# Fitting an antibody Fv to a Deinococcus GntR-type protein

This site poses a problem of mixed chemistry: leucines and a valine lie among charged side chains and exposed backbone, so a binder has to cover the greasy parts without stranding the polar ones. The target is an HTH gntR-type domain-containing protein from Deinococcus.

Target sequence: MLHLRVDPHSGIPIYLQILTTIKDAIEHGVLRQGDTLPTVRQLATEHRIAPNTVMKAYSELQREGLIESRPGVGTVIIAPSTTTRDLRVNSAIEHFRDAALRLRGLGVPRTTLQEVLSETYGTEEP

Starting Fv: VH: EVQLEESGGGLVTPGGSLRLSCAASGYTLSSYLMSWVRQTPEKRLEWVAFIFGPNSLTSYPDTVKGRFTISRDDAKNTLYLQMSSLQSEDTAMYYCTRDEKGTFYYWGRGTTLTVSS VL: QAVVTQESALTTSPGETVTLTCRSSTGAVTTANNANWVQEKPDHLFTGLIGATNNRMAGVPVRFSGSLIGGKAALTITGAQTEDEAIYFCALGYNTVWVFGGGTKLTVL

A model of the two together, with the target as the first chain:
Amino acid sequence: MLHLRVDPHSGIPIYLQILTTIKDAIEHGVLRQGDTLPTVRQLATEHRIAPNTVMKAYSELQREGLIESRPGVGTVIIAPSTTTRDLRVNSAIEHFRDAALRLRGLGVPRTTLQEVLSETYGTEEP
Amino acid sequence: EVQLEESGGGLVTPGGSLRLSCAASGYTLSSYLMSWVRQTPEKRLEWVAFIFGPNSLTSYPDTVKGRFTISRDDAKNTLYLQMSSLQSEDTAMYYCTRDEKGTFYYWGRGTTLTVSS
Amino acid sequence: QAVVTQESALTTSPGETVTLTCRSSTGAVTTANNANWVQEKPDHLFTGLIGATNNRMAGVPVRFSGSLIGGKAALTITGAQTEDEAIYFCALGYNTVWVFGGGTKLTVL
């Protein structure tokens, strides 16, 4: 039985935590085609959060072609279509966004983030 | 460089509780699939739980659901298995594992749990 | 509950090719089962060899390979060595639940 946790105090929107958790698990090989997710009701009840928050995350996953609802079965991981090759890039972008949001929440100035990016891209490698 | 060291095993009477620990070094636990796997006296391997990611994505087989809880303390870089309602069939050597791409690749040395009257 | 079945024992000789199999009670094994192969050597030393059906882990000799053959997961050792004498377990994933096979004792004489 699959379970996940959310942190309402992390500064990251709960729907985004759910979304990135599932996308990261798919990219890492933890969740594969045919695996089931908790229902919207189960997840909302377990974490005492609004069902609409879970639905927002699940709707985005469905729009991206990563899950589908199957009556009597639940919410199922499906194979990504022609966009599967971008999962690693998209997952990395979401991790970067989450980190940037956390740094913003801690009061880190934008200029500091810009400096980090400049240093990262300024390295010449073969 | 990957080091996994289990501890906390021992002798427990049926119905008892025990918490196993797995100390890890050299990496952030939440970035990997961490699991507990046990080897019974009959030499069978049984997966008992996994945990993945910052939001603690977890799974359990029905045989331990409701009795075992996998958890992680990121500040201490330590994986835990809290066990309750222990029965004789839970007697085993317990290993923690860390993955590479969803695998059972790195294994600790194990810690022994014996459940006996 | 799925049952994962392996040969209980196999014997081979140094230099020979041997194949261990891993069968699922639920039907043909596919890449969705994310087959793993794990080696147990004396002193309870466990090491992962293969994951995701055919991905050889770092540091694992190239003589070890994983595949799907005839609806089963397979571990092939091409040119077996005496140090390959061990117990080999497969594990199959089912909807985020893992089931190990009973293990195959490989003897290299």

All structures and binding changes here are computed, and none is confirmed by measurement. Numbering runs sequentially along each chain, not by an antibody scheme. Each round mutates the working design, meaning the best one so far.

## CDR-H2 and the surrounding contacts

Round 1 changes VH asparagine 55 to leucine, VH leucine 57 to isoleucine and VL valine 97 to arginine. Asn55 hydrogen-bonds to the target's Gln17, Thr21 and Arg5 backbone, Leu57 nestles among target Leu2, Leu4, Thr21 and Leu31, and Val97 has no steady contact. Following these mutations, predicted binding is far worse. No reliable pose emerges, but leucine cannot supply asparagine's side-chain hydrogen bonds, which may contribute.

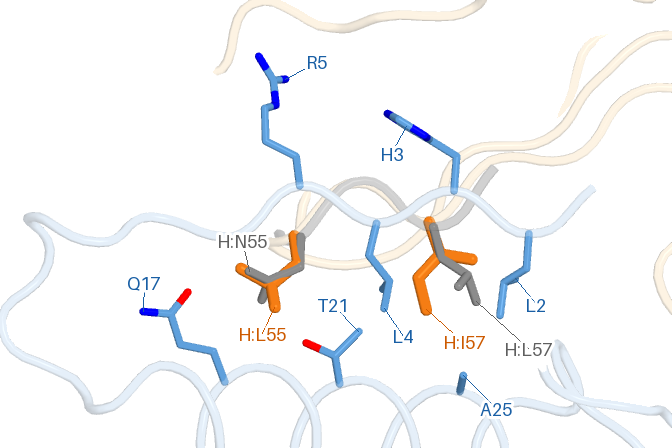
VH asparagine 55 to leucine and leucine 57 to isoleucine near target Leu2, Arg5 and Thr21, with old side chains gray, new ones orange and target residues blue. The close-ups each come from a single predicted structure, whose polar contacts are dashed; the text goes by what most predictions agree on, which may be fewer bonds.

Round 2 takes VH serine 31 to lysine and VH phenylalanine 52 to isoleucine. Ser31 grazes target His28, while Phe52 lies against Asp24, Ala25, His28 and Val30. The pair greatly weakens predicted binding. The placement is uncertain, though losing a broad ring against the helix seems the likelier cause.

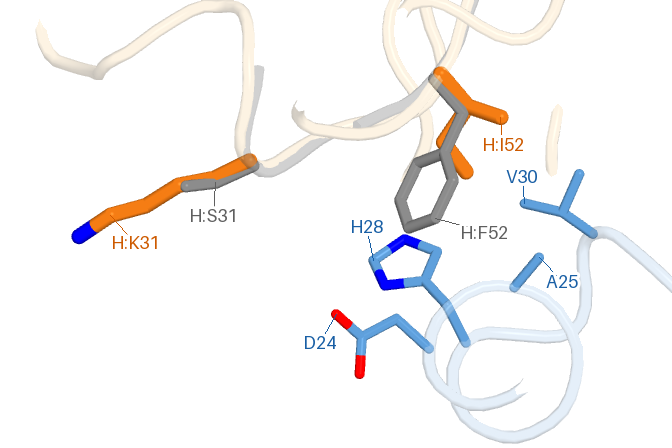
VH phenylalanine 52 to isoleucine and serine 31 to lysine, overlaid on the earlier pose by target Asp24, His28 and Val30.

Round 3 combines VH phenylalanine 50 to leucine, serine 56 to phenylalanine and leucine 57 to isoleucine. Phe50 touches target Leu2 and Val30, Ser56 touches Arg5, and Leu57 fills its hydrophobic niche. Predicted affinity declines steeply. Without a dependable pose, any of the three shape changes could be responsible.

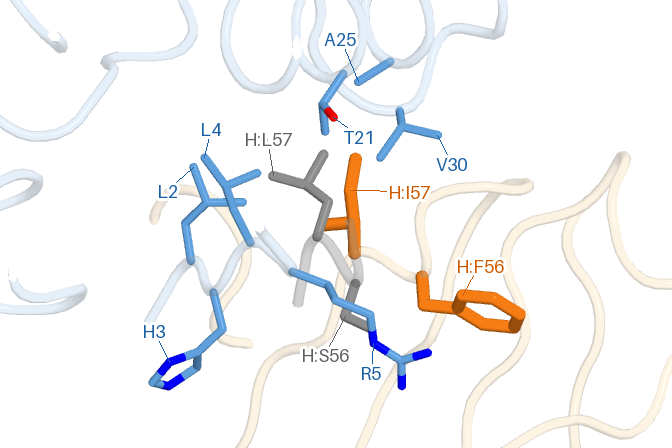
VH leucine 57 to isoleucine and serine 56 to phenylalanine near target Leu2, Leu4 and Arg5.

Round 4 changes VH leucine 33 to phenylalanine, VH phenylalanine 50 to tyrosine and VL asparagine 95 to threonine. Both VH residues touch target Val30, and Asn95 hydrogen-bonds to Asp35 and Thr36. With these mutations, the Fv is expected to bind far less avidly. It docks differently, with both rings against target Arg70 and the Thr95 backbone bonded to Gly72. The original site may not accommodate the added bulk and shorter polar side chain together.

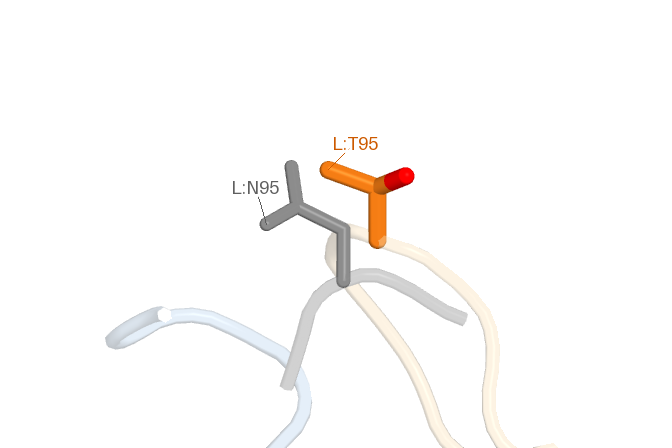
VL asparagine 95 to threonine, with the old binder overlaid on the new pose and no target residue close enough to draw.

Round 5 swaps VH phenylalanine 52 to leucine and leucine 57 to isoleucine, at the contacts with the target's His28 helix and Leu2 patch. What this does to modelled binding is reduce it sharply. No trustworthy pose results. Both replacements are hydrophobic, so shape probably matters as well as greasiness.

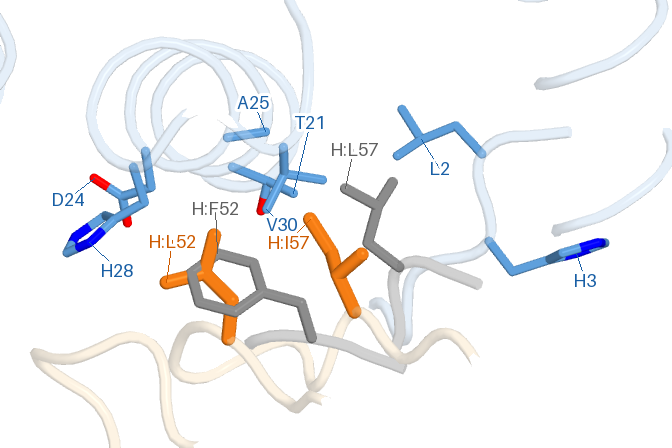
VH leucine 57 to isoleucine and phenylalanine 52 to leucine near target Leu2, Thr21 and His28.

Round 6 brings VH tyrosine 32 to asparagine, VH serine 59 to leucine and VL asparagine 95 to aspartate. Tyr32 brushes target His28, Ser59 brushes Met1 and Leu2, and Asn95 bonds to Asp35 and Thr36. The variant should, by prediction, bind far less tightly. Its pose is unresolved, but a carboxylate beside target Asp35 is a plausible liability.

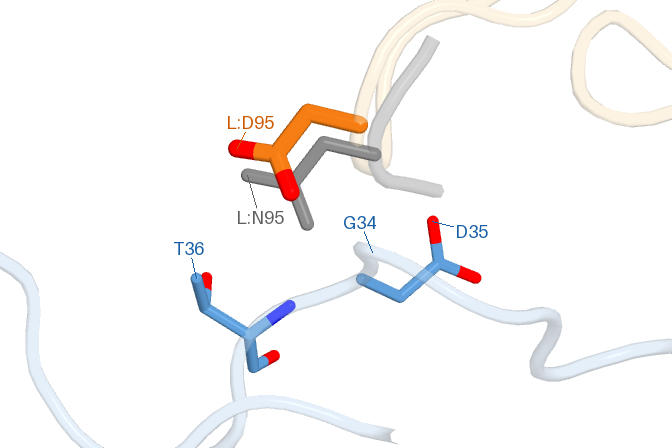
VL asparagine 95 to aspartate, overlaid on the earlier pose by target Gly34, Asp35 and Thr36.

Round 7 changes VH leucine 33 to asparagine and leucine 57 to lysine, where the leucines cover target Val30 and the Leu2 patch. Following this pair, the target is predicted to be bound far worse. The Fv finds no convincing placement, perhaps because polar groups now face hydrophobic surface.

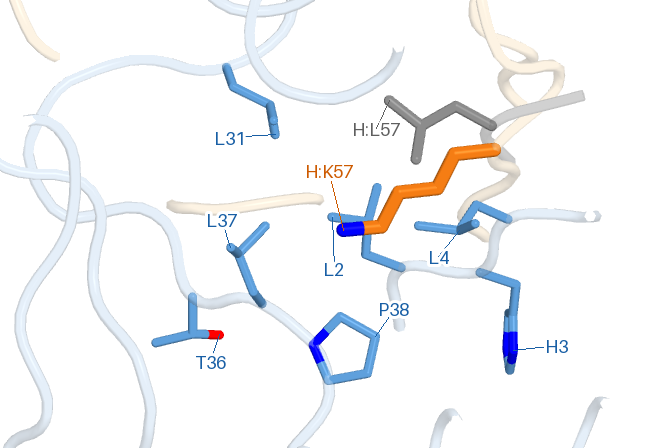
VH leucine 57 to lysine, overlaid on the earlier pose by target Leu2, Leu4 and Leu31.

## CDR-L3 and CDR-H3

Round 8 takes VL methionine 57 to isoleucine and VL threonine 96 to methionine. Met57 has no steady contact, and Thr96 touches target Leu2 and Asp35. The mutations weaken predicted binding. Ile57 stays clear of the target, while Met96 keeps Leu2 and trades Asp35 for Leu31. A long, flexible side chain may fit this junction poorly.

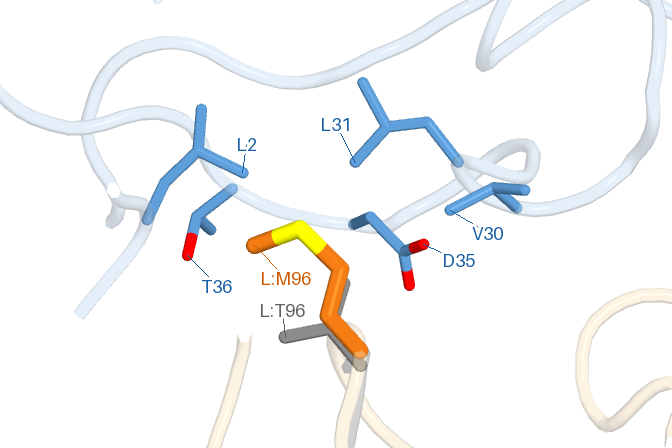
VL threonine 96 to methionine near target Leu2, Leu31 and Asp35.

Round 9 changes VH aspartate 99 to threonine and glycine 102 to leucine. Asp99 hydrogen-bonds to target His28, and Gly102 makes no lasting contact. Computed affinity declines. Thr99 loses the bond, and Leu102's new contact with target Gly29 apparently fails to compensate.

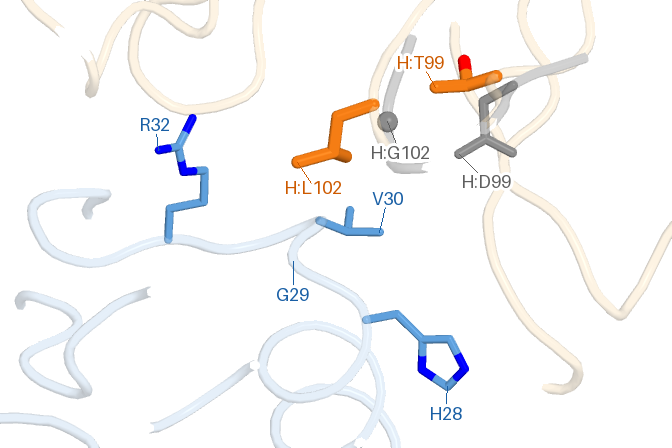
VH glycine 102 to leucine and aspartate 99 to threonine near target His28 and Gly29, with the old binder overlaid on the new pose.

Round 10 pairs VH lysine 101 to histidine with VL asparagine 95 to leucine. Lys101 has no steady partner, whereas Asn95 bonds to target Asp35 and Thr36. With these, the model suggests much less avid binding. There is no credible pose. Every Asn95 replacement so far has fared badly, which suggests its amide matters, though none was tested alone.

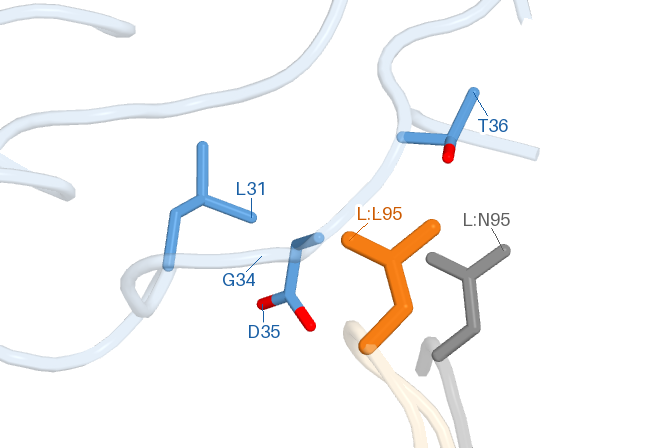
VL asparagine 95 to leucine near target Gly34, Asp35 and Thr36.

Round 11 changes VL asparagine 34 to tyrosine, glycine 93 to arginine and threonine 96 to isoleucine. Asn34 touches target Arg32, Gly93 has no steady contact, and Thr96 touches Leu2 and Asp35. The effect on predicted binding is to improve it, and this becomes the working design.

Tyr34 rests on target Arg32. Arg93 forms a salt bridge with Asp35 and bonds to the Val30 backbone, despite the like charge of nearby Arg32. Ile96 reaches Leu31 while keeping Leu2 and, unlike methionine, Asp35. These gains seem to outweigh small losses, including VL Thr31's backbone bond to Arg32, but the credit cannot be divided.

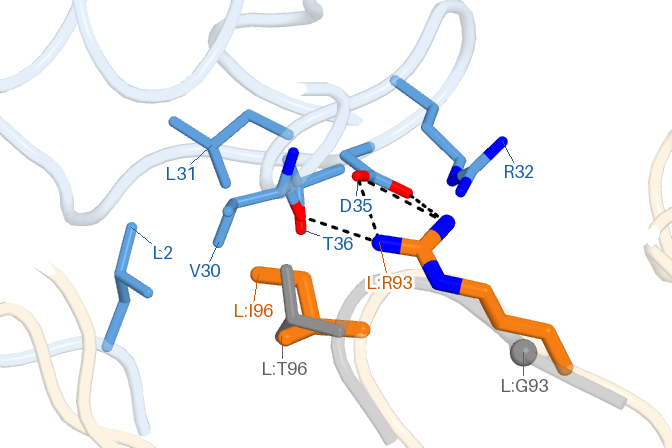
VL threonine 96 to isoleucine and glycine 93 to arginine near target Leu2, Val30, Arg32 and Asp35.

## Across the VH loops

Round 12 takes VH threonine 58 to tyrosine and lysine 101 to leucine. Thr58 pairs backbone to backbone with target His3, and Lys101 still lacks a partner. The variant is expected to bind more tightly, so both mutations carry forward.

Tyr58 keeps the pairing and lays its ring on target His3 and Leu4. Leu101 meets Leu87 and Arg88 on the target's C-terminal helix. That helix also engages VH Tyr32, through His95 and Asp98, and the VH Gly26 backbone, through Arg102. The broader footprint is the likely benefit.

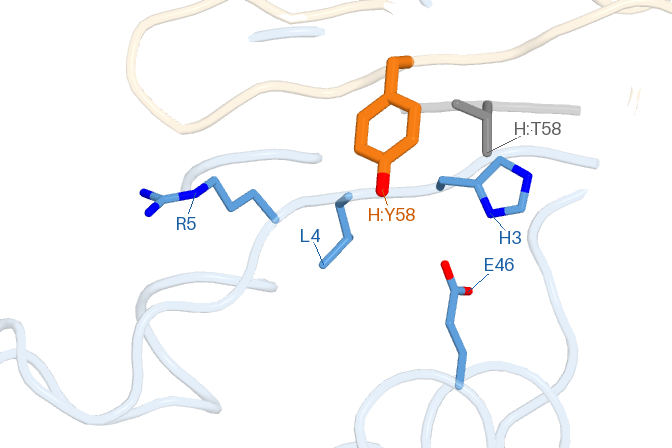
VH threonine 58 to tyrosine near target His3, Leu4 and Arg5.

Round 13 changes VH tyrosine 32 to leucine and phenylalanine 50 to isoleucine. Tyr32 now leans on target Glu94 and His95 and bonds to Asp98, while Phe50 only skims Leu2 and Val30. Following these mutations, modelled binding is far worse. Neither replacement holds a contact, and VL Tyr34 loses a bond to target Ser81. The missing tyrosine ring and hydroxyl probably account for part of the drop.

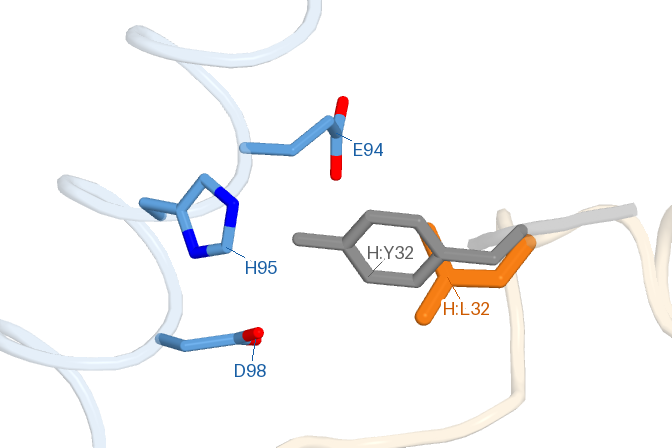
VH tyrosine 32 to leucine near target Glu94, His95 and Asp98.

Round 14 tries VH leucine 57 to phenylalanine and tyrosine 58 to leucine. Leu57 touches target Leu2, Thr21 and Leu31, and Tyr58 covers His3 and Leu4. The pair greatly weakens predicted binding. Phe57 actually reaches more of the target, adding Leu4, Ala25 and Val30, and new hydrogen bonds appear elsewhere. However, Leu58 lets go of Leu4, and VH Tyr32 no longer rests on His95. The contacts don't explain so large a drop.

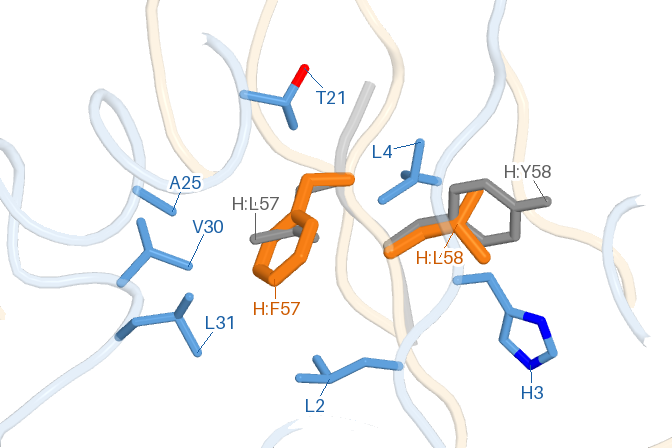
VH leucine 57 to phenylalanine and tyrosine 58 to leucine near target His3, Leu4 and Val30.

Round 15 combines VH tyrosine 32 to isoleucine, leucine 33 to methionine and arginine 98 to glutamate. Tyr32 holds target Glu94, His95 and Asp98, Leu33 touches Val30, and VH Arg98 grazes His95. Predicted affinity falls steeply. Met33 keeps Val30, but the other two lose contact, and the VH Gly26 bond disappears. Removing the tyrosine and adding negative charge toward an acidic helix face could both hurt.

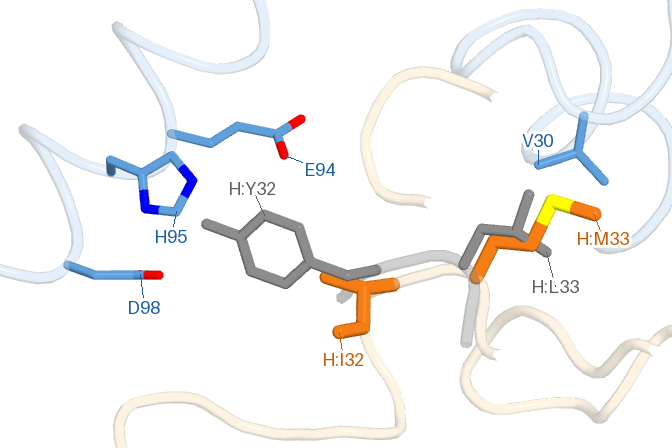
VH tyrosine 32 to isoleucine and leucine 33 to methionine near target Val30, His95 and Asp98.

Round 16 changes VH glycine 26 to serine and serine 31 to arginine. The Gly26 backbone bonds to target Arg102, and Ser31 just reaches Glu94. With these, the Fv is predicted to bind more avidly, and both are kept.

Ser26 gives up the bond and only brushes target Asp98. Arg31 forms a salt bridge with Glu94 and lies along Arg97 despite their like charges, while VH Phe50 settles onto Leu2. The salt bridge is the likeliest gain. Round 2's lysine here doesn't contradict that, since it came with the loss of Phe52 and before this helix was engaged.

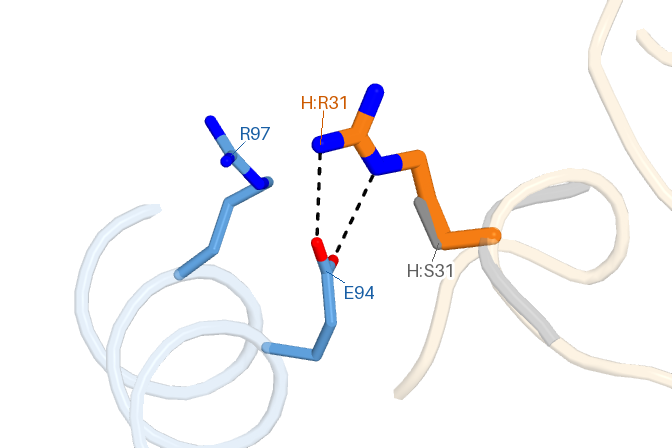
VH serine 31 to arginine near target Glu94 and Arg97.

## What this target wants

The best design overall carries the mutations of rounds 11, 12 and 16. It has a confidently modelled interface and is predicted to bind far better than the starting Fv.

Final Fv: VH: EVQLEESGGGLVTPGGSLRLSCAASSYTLSRYLMSWVRQTPEKRLEWVAFIFGPNSLYSYPDTVKGRFTISRDDAKNTLYLQMSSLQSEDTAMYYCTRDELGTFYYWGRGTTLTVSS VL: QAVVTQESALTTSPGETVTLTCRSSTGAVTTANYANWVQEKPDHLFTGLIGATNNRMAGVPVRFSGSLIGGKAALTITGAQTEDEAIYFCALRYNIVWVFGGGTKLTVL

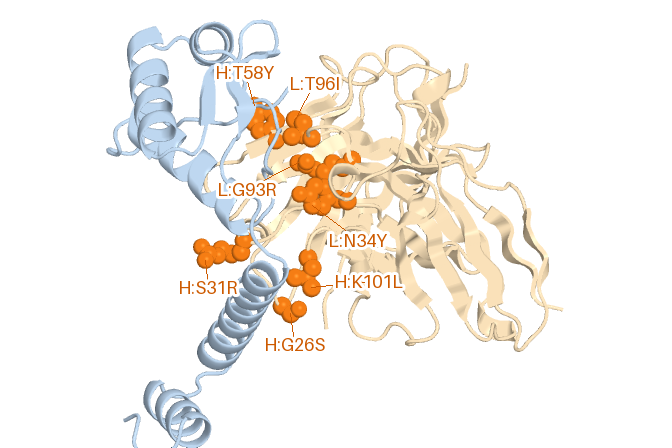
The final complex, with the target pale blue, the binder pale orange and side chains that differ from the start as orange spheres.

Because the mutations came in groups, single-position preferences are inferences. The predictions favor a closely fitted hydrophobic core: VH Leu33 on target Val30, Phe52 against the His28 helix, and VH Phe50, VH Leu57 and VL Ile96 around target Leu2. Along the target's N-terminus, they favor backbone pairing, an amide at VH 55 and an aromatic ring at VH 58.

Around that core, they favor VL Tyr34 on target Arg32, and VL Arg93 and Asn95 at target Asp35 and Thr36. The C-terminal helix appears to suit a positive charge at VH 31, tyrosine at VH 32 and a hydrophobe at VH 101.

They argue against trading VH Tyr32, Phe50 or Phe52 for aliphatic residues, reshaping VH Leu57, replacing VL Asn95 or VH Asp99, and putting polar groups on the hydrophobic patch or acids beside the target's own.